Biochemist: The most distinctive feature of this site is a phenylalanine at the end of a helix, with small alanines around it, a leucine and an aspartate one turn back, and a glycine-containing loop just beyond. The target is a transcriptional regulator from Bacteroidota, perhaps only one domain of it, and the binder is an antibody Fv. Here are both, with residues counted straight along each chain.

Target: MPAKGNKSAIDLYIIDQVRAKRLAANLSQLDLAFALGVSLGFIGHIESPRYTAKYNIEHINKLAEIFDCSVKDFFPDRSLKS

Starting Fv: VH: EVQLVESGGGLVQPKGSLKLSCAASGFTFSSYFMNWVRQAPGKGLEWVARIETKAKSYVTYYADSVKDRFTISRDDSQSMLYLQMNNLKTEDTAMYYCVRGYGYYWGQGTSVTVSS VL: DIQMTQSPASLSASVGETVTITCRASGNIDNYLAWFQQKQGKSPQLLVYNAKFLFDGVPSRFSGSGSGTQYSLKINSLQPEDFGSYYCQHHKTKLWTFGGGTKLEIK

The two are predicted to dock like this:
């Protein structure tokens, strides 16, 4: 089934990269919520295809700090067609 | 069911040493950073120490009040957290709690009394 | 090092009343603040995280608010089981600091 909601291809790509980093670091969604300053429900909605929630630019900047990585690590090398 | 069970507390003289243990069960211990928090009798909570996961190279942090005297450590294979306490002072008298992550789960505590 | 100043230190109130506990940080903590409840003889339990979000299972009569350096915990319609001590704590840095605590006594 295709994903529902308003998430663009680039939003989904970033979400997948963040989730991969979270799992590699053995962080729960609650741990990430604490570190990012958001609710557990927000992280859950972001990682679910059923909801429209997505990371904003400020979130991505903080996530690079949380994972000690480049901000560029969350983006593809080239633009994605939407 | 998440469980954290502290042990190793007791009566000890000033300048003595004591090693506290925390046995963890009901969750993947190696996935969580861990803390010790203490509470002196009739007083408030004081954070003592933190140890990160293997993914963050087991980095440790300490409150200034215990730095260079206390050592936090963990054994992920046995799901154990430890606190080695050296050069103990009367002001170290407290209930010591094992705390998972950002404080979602706390143990029951183990009592340390430093008295001559 | 960020210090937390919590007030009041103690408080008496009747069942059904609304109480507010405040916590002030010596520097901006960007809503990285938690509230804990400690019932007499028990370990602390998390109530609120990131200033305003209720932890799972916490009754909706609890609410957290604030921003920057000023934060509050509000308990609406106080119940007998709310007796105990309350602590704020920041996690803006890896060096945690708790407030001094508020002892809540039910009349």
């Amino acid at each position: 089934m295709p994903a529902k909601g308003n998430k663009s291809a680039i939003d989904l790509y970033i979400i997948d990269q963040v989730r991969a980093k979270r799992l590699a670091a053995n962080l729960s969604q609650l741990d990430l919520a604490f570190a990012l300053g958001v609710s557990l429900g927000f992280i859950g909605h972001i990682e679910s295809p059923r909801y429209t929630a997505k990371y904003n630019i400020e979130h991505i900047n903080k996530l690079a700090e949380i994972f000690d990585c480049s901000v560029k690590d969350f983006f593809p090398d080239r633009s994605l067609k939407s | 069911e998440v469980q954290l069970v502290e042990s190793g507390g007791g009566l000890v003289q000033p300048k003595g040493s004591l090693k506290l243990s925390c046995a963890a069960s009901g969750f993947t211990f190696s996935s969580y950073f861990m803390n010790w928090v203490r509470q002196a009798p009739g007083k408030g909570l004081e954070w003592v120490a933190r140890i990160e996961t293997k993914a963050k190279s087991y980095v440790t942090y300490y409150a200034d009040s215990v730095k260079d005297r206390f050592t936090i450590s963990r054994d992920d294979s046995q799901s154990m957290l430890y606190l080695q306490m050296n050069n103990l002072k009367t002001e170290d008298t407290a209930m010591y709690y094992c705390v998972r992550g950002y404080g979602y789960y706390w143990g029951q505590g183990t009592s340390v009394t430093v008295s001559s | 090092d960020i210090q937390m100043t919590q007030s009041p230190a103690s408080l008496s109130a009747s069942v059904g009343e609304t109480v507010t506990i405040t916590c002030r940080a010596s520097g901006n903590i960007d809503n990285y603040l938690a509230w804990f409840q400690q019932k007499q003889g028990k370990s602390p339990q998390l109530l609120v995280y990131n200033a305003k979000f209720l932890f799972d299972g916490v009754p909706s009569r609890f609410s957290g608010s604030g921003s920057g350096t000023q934060y509050s915990l509000k308990i609406n319609s106080l119940q007998p089981e709310d007796f105990g001590s309350y602590y704020c704590q920041h996690h803006k840095t890896k060096l945690w600091t708790f407030g001094g605590g508020t002892k809540l006594e039910i009349k």

Structural biologist: That phenylalanine is target F34. In the starting model both chains reach it: VH Y102 and Y104 from one side, VL L46, Y49 and H91 from the other. Nobody has measured binding here; the structures and the effects we discuss all come from a structure prediction model.

Biochemist: Start with the VL CDR-L2 loop. One candidate carries F53→R and F55→V. In the parent, F53 packs against target V38 and S39, and F55 against target L30. What happens?

Structural biologist: It falls far behind in the prediction, so the parent stays. The model settles on no reliable placement, which leaves no new contacts to read. A plausible reason is that a charged arginine is a poor substitute for an aromatic ring beside V38, but F55 also shrinks, and the two effects can't be separated.

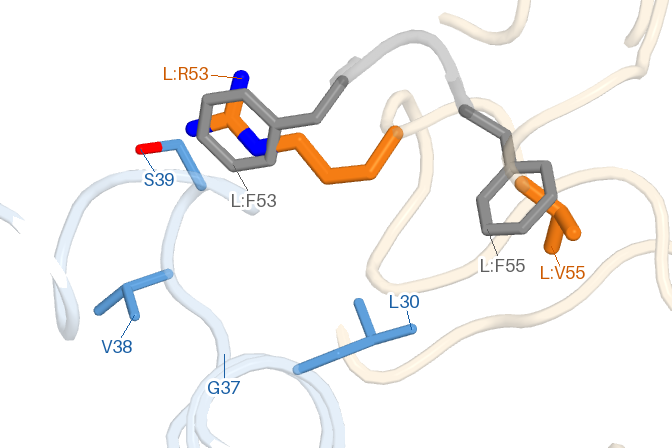
VL F53→R and F55→V near target L30, G37, V38 and S39; old side chains are gray, new ones orange and target residues blue. Only one of the repeated predictions is pictured each time, with dashes for its possible hydrogen bonds; the text follows the consensus of the predictions, so the two can differ.

Biochemist: Now VH CDR-H1, with S31→D and Y32→K together. S31 sits against target N26, and Y32 against target D31.

Structural biologist: This candidate comes out ahead, and both mutations are carried into the new parent. The new VH D31 still rests on target N26, K32 makes no lasting contact, and nearby VH A55 now reaches target A25. A lysine's positive charge should suit a neighborhood containing the acidic target D31, though the contacts alone don't explain the gain.

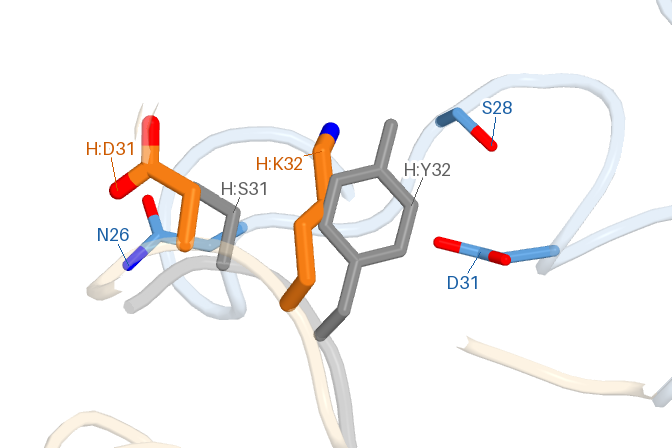
VH S31→D and Y32→K near target N26, S28 and D31.

Biochemist: Next, VH Y102→A in CDR-H3 with VL F53→V. Y102 lies on target D31 and F34; F53 is still on V38 and S39.

Structural biologist: The candidate is expected to be a much weaker binder, and the parent is kept. No trustworthy pose emerges. Both mutations remove an aromatic ring, so lost contact area is the likely cause, with the blame unassigned.

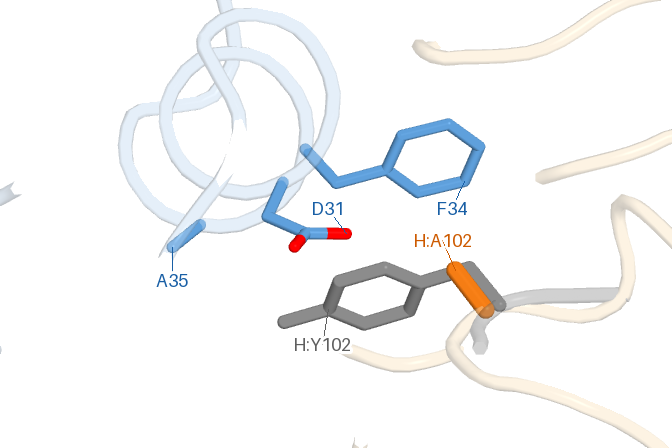
VH Y102→A, laid onto the earlier design's pose, with target D31, F34 and A35.

Biochemist: What if Y102 keeps its ring and loses only the hydroxyl? This candidate has VH Y102→F plus K56→M in CDR-H2, where K56 only grazes target I66.

Structural biologist: It comes out behind, though not by a large margin, and the parent holds. F102 still covers target D31 and F34, and M56 gains a contact with target A25. The contacts therefore don't explain the loss. The missing hydroxyl or the missing lysine charge could matter, and this pair can't say which.

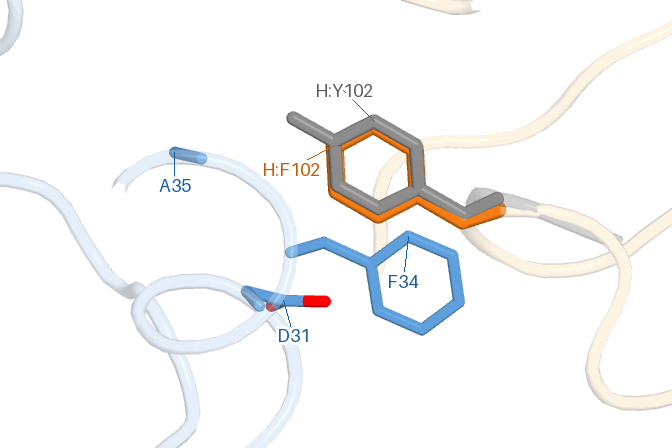
VH Y102→F with target D31, F34 and A35.

Biochemist: Then an acid at the same place: VH Y102→E, again with VL F53→V. The old contacts are the same, Y102 on target D31 and F34, F53 on V38 and S39.

Structural biologist: Far behind, with no change of parent. The complex isn't placed with any confidence. A glutamate would bring negative charge toward the acidic target D31 and offer no ring to F34, which may well hurt, but the loss of F53 is mixed in.

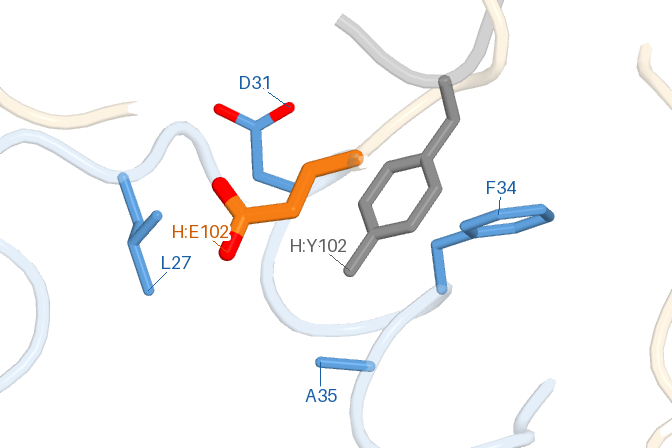
VH Y102→E with target L27, D31, F34 and A35.

Biochemist: Back to CDR-L2, with VL N50→L and F53→Y. N50 hydrogen-bonds to the backbone of target A33 and V38 and touches G37, while F53 packs on V38 and S39.

Structural biologist: The prediction drops sharply, and the parent survives. Again there is no dependable pose. Leucine can't make the side-chain hydrogen bonds that asparagine makes, which is the likelier problem, since tyrosine at 53 at least keeps a ring. That remains an inference, because the two changed together.

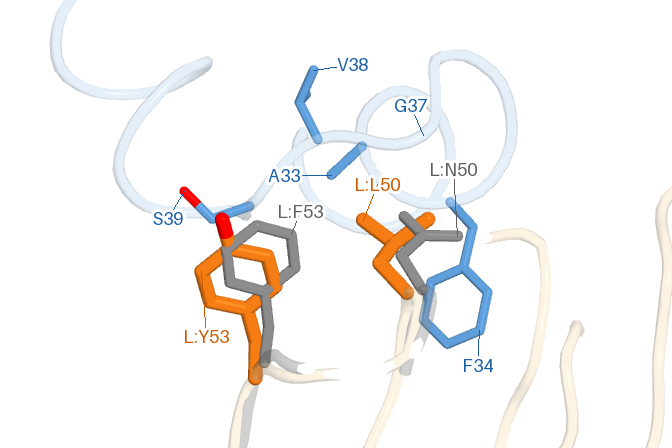
VL N50→L and F53→Y, laid onto the earlier design's pose, with target A33, F34, G37, V38 and S39.

Biochemist: The next candidate pairs VH D31→W with VL Y49→F. VH D31 packs on target N26. Y49 covers target L30, F34 and S39 and hydrogen-bonds to the backbone of L40.

Structural biologist: It is expected to bind far more weakly, so neither mutation is kept. The whole pose shifts. W31 stays on target N26, and F49 stays on L30 and F34, but the contact with S39 and the hydrogen bond to L40 are gone. So are the VH A55 contact with A25 and the Y102 contact with target D31. Phenylalanine has no hydroxyl to hydrogen-bond with, which may contribute, as may the bulky tryptophan.

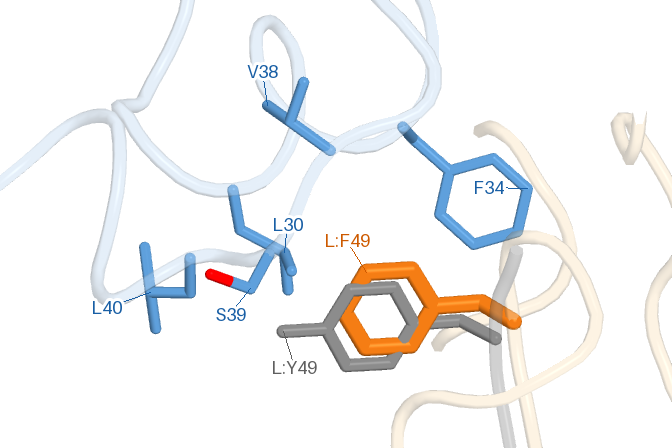
VL Y49→F with target L30, F34, V38, S39 and L40.

Biochemist: Consider VH F33→Y with VL Y32→S. F33 merely brushes target D31. VL Y32 hydrogen-bonds to target K62 and to the backbone of A35, and packs on L36 and G37.

Structural biologist: That one lands far behind, and the parent is unchanged. Y33 brushes target D31 just as before, while S32 holds onto nothing steadily, and VH Y102 loses target D31. Serine is probably too short to replace tyrosine's reach, and the lost contacts point to this mutation more than to F33→Y, without proving it.

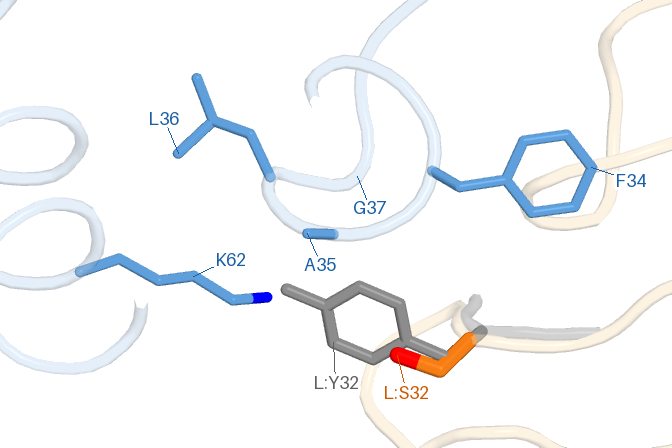
VL Y32→S with target F34, A35, L36, G37 and K62.

Biochemist: Now a candidate with VH K32→Y, which restores the starting residue, and VL H91→F. K32 has no lasting contact in the parent; H91 packs on target F34.

Structural biologist: It comes out behind, by less than the collapses we've discussed, and the parent remains. Y32 just skims target D31, and F91 still stacks against F34. Giving up the lysine's positive charge near that aspartate may cost something, but the part played by F91 is unresolved.

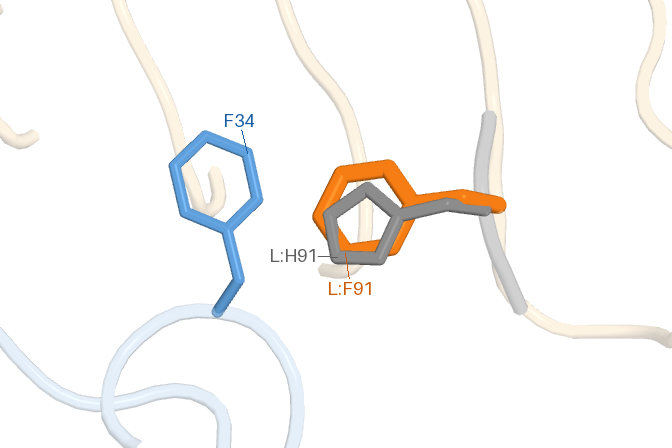
VL H91→F with target F34.

Biochemist: Y102→F returns in VH, this time with T53→I in CDR-H2. Y102 covers target D31 and F34, and T53 has a marginal contact with target A25.

Structural biologist: The candidate is predicted to be a weaker binder, and the parent keeps its place. F102 sits on the same two residues and I53 moves onto target N26, but VH A55 lets go of A25. Y102→F has now fallen behind with two different partners, which fits a useful hydroxyl, although neither partner is cleared and no contact shows what the hydroxyl does.

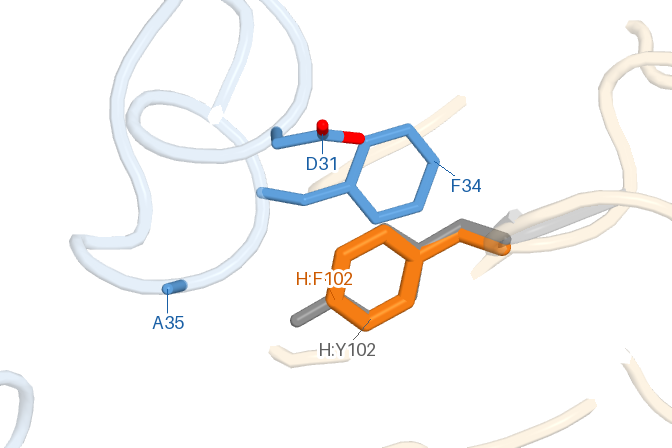
VH Y102→F, here in the candidate with T53→I, with target D31, F34 and A35.

Biochemist: And VH Y102→V with VL F55→A? The old residues touch target D31 and F34 in one case, and L30 in the other.

Structural biologist: A large loss in the prediction; the parent stands. The model can't place this complex convincingly. Two rings give way to small side chains, so the likely reason is too little surface left to cover F34 and L30.

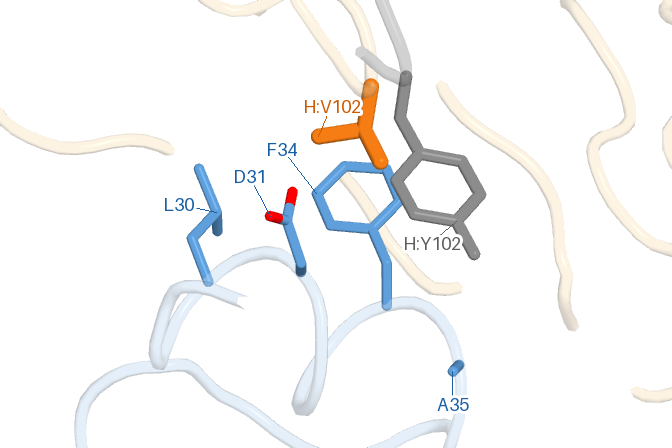
VH Y102→V with target L30, D31, F34 and A35.

Biochemist: Try larger instead: VH Y102→W and VL N50→Y. Y102 packs on target D31 and F34; N50 hydrogen-bonds to the backbone of A33 and V38 and rests on G37.

Structural biologist: This also ends far behind, and the parent carries on. No pose can be relied on. Tyrosine is much bulkier than asparagine and may not fit against G37, while tryptophan may be too large for its own spot. Either could be responsible.

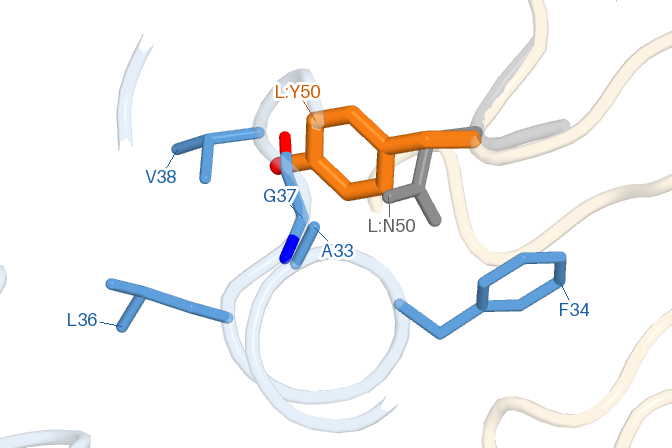
VL N50→Y, laid onto the earlier design's pose, with target A33, F34, L36, G37 and V38.

Biochemist: Next come VH A55→H and VL H91→Y. A55 packs on target A25, and H91 on F34.

Structural biologist: Here the candidate is expected to be a stronger binder, and it becomes the new parent with both mutations. H55 keeps A25 and adds a hydrogen bond to the backbone of target A24. Y91 still packs on F34. Elsewhere, VH K32 now forms a salt bridge with target D31, while Y102 gives up its contact with that aspartate. Histidine's polar ring probably helps, since alanine's side chain can't hydrogen-bond, but Y91 may share the credit.

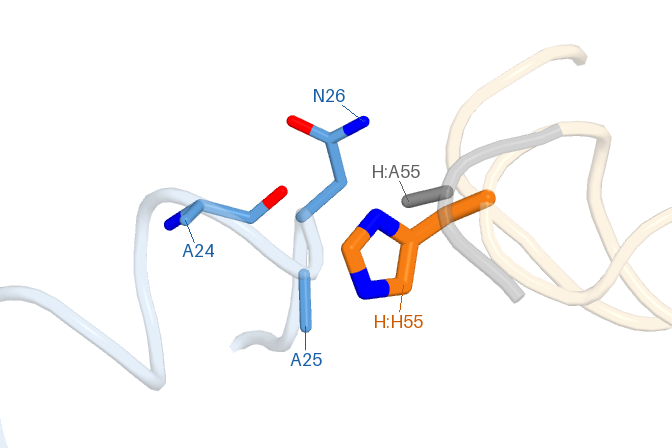
VH A55→H with target A24, A25 and N26.

Biochemist: From that parent, VH Y104→D and VL Y49→K. Y104 packs on target L30 and F34 and hydrogen-bonds to D31. Y49 packs on F34 and S39 and hydrogen-bonds to the backbone of L40.

Structural biologist: Far behind, so the parent doesn't move. The model commits to no clear arrangement. Two rings near F34 are replaced by charged chains, and the aspartate would also face target D31 with like charge. Both are reasonable suspects.

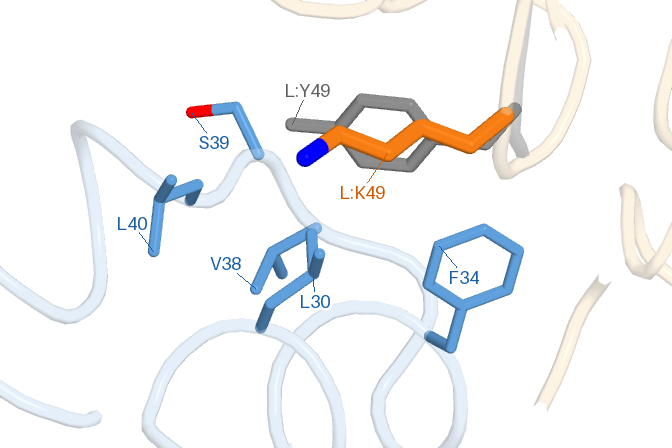
VL Y49→K, laid onto the earlier design's pose, with target L30, F34, V38, S39 and L40.

Biochemist: And VH Y104→D with VL F53→R? Y104 has the contacts you just gave, and F53 sits on target V38 and S39.

Structural biologist: It too is predicted to be a much weaker binder, and the parent is retained. There is no firm pose to interpret. Once more, charge replaces aromatic surface at both positions, which is the probable trouble, though the shares can't be divided.

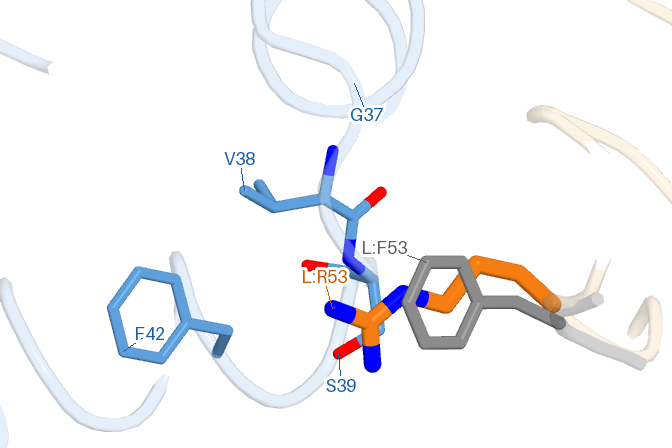
VL F53→R, laid onto the earlier design's pose, with target G37, V38, S39 and F42.

Biochemist: So which design leads overall?

Structural biologist: The one carrying VH S31→D, Y32→K and A55→H with VL H91→Y. It is predicted to bind better than the starting Fv, and its modelled interface is moderately confident.

Final Fv: VH: EVQLVESGGGLVQPKGSLKLSCAASGFTFSDKFMNWVRQAPGKGLEWVARIETKHKSYVTYYADSVKDRFTISRDDSQSMLYLQMNNLKTEDTAMYYCVRGYGYYWGQGTSVTVSS VL: DIQMTQSPASLSASVGETVTITCRASGNIDNYLAWFQQKQGKSPQLLVYNAKFLFDGVPSRFSGSGSGTQYSLKINSLQPEDFGSYYCQHYKTKLWTFGGGTKLEIK

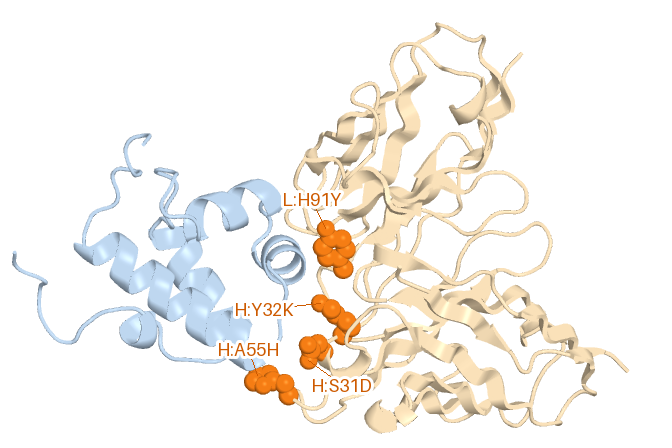
The whole final complex, with the target pale blue, the binder pale orange and the side chains that differ from the start shown as orange spheres.

Biochemist: What does this target want from a binder?

Structural biologist: The predictions favor aromatic cover over F34: VH Y102 and Y104, with VL Y49 and Y91. At VH 102, alanine, valine, glutamate, tryptophan and even phenylalanine all came out behind, so tyrosine is the safe choice. VL F53 belongs against V38 and S39, where arginine, valine and tyrosine all appeared in losing pairs. F55 is best left as a ring near L30.

Biochemist: And the polar positions?

Structural biologist: Keep VL N50 for the backbone of A33 and V38, and VL Y32 for its reach to A35 and G37. Near target D31, a positive charge at VH 32 looks favorable, and a histidine at VH 55 suits the backbone of A24. Avoid acids at VH 102 and 104, charge at VL 49 and 53, and small replacements for the aromatic residues. Hold all this with some doubt, because every candidate changed two residues at once and no single mutation was tested alone.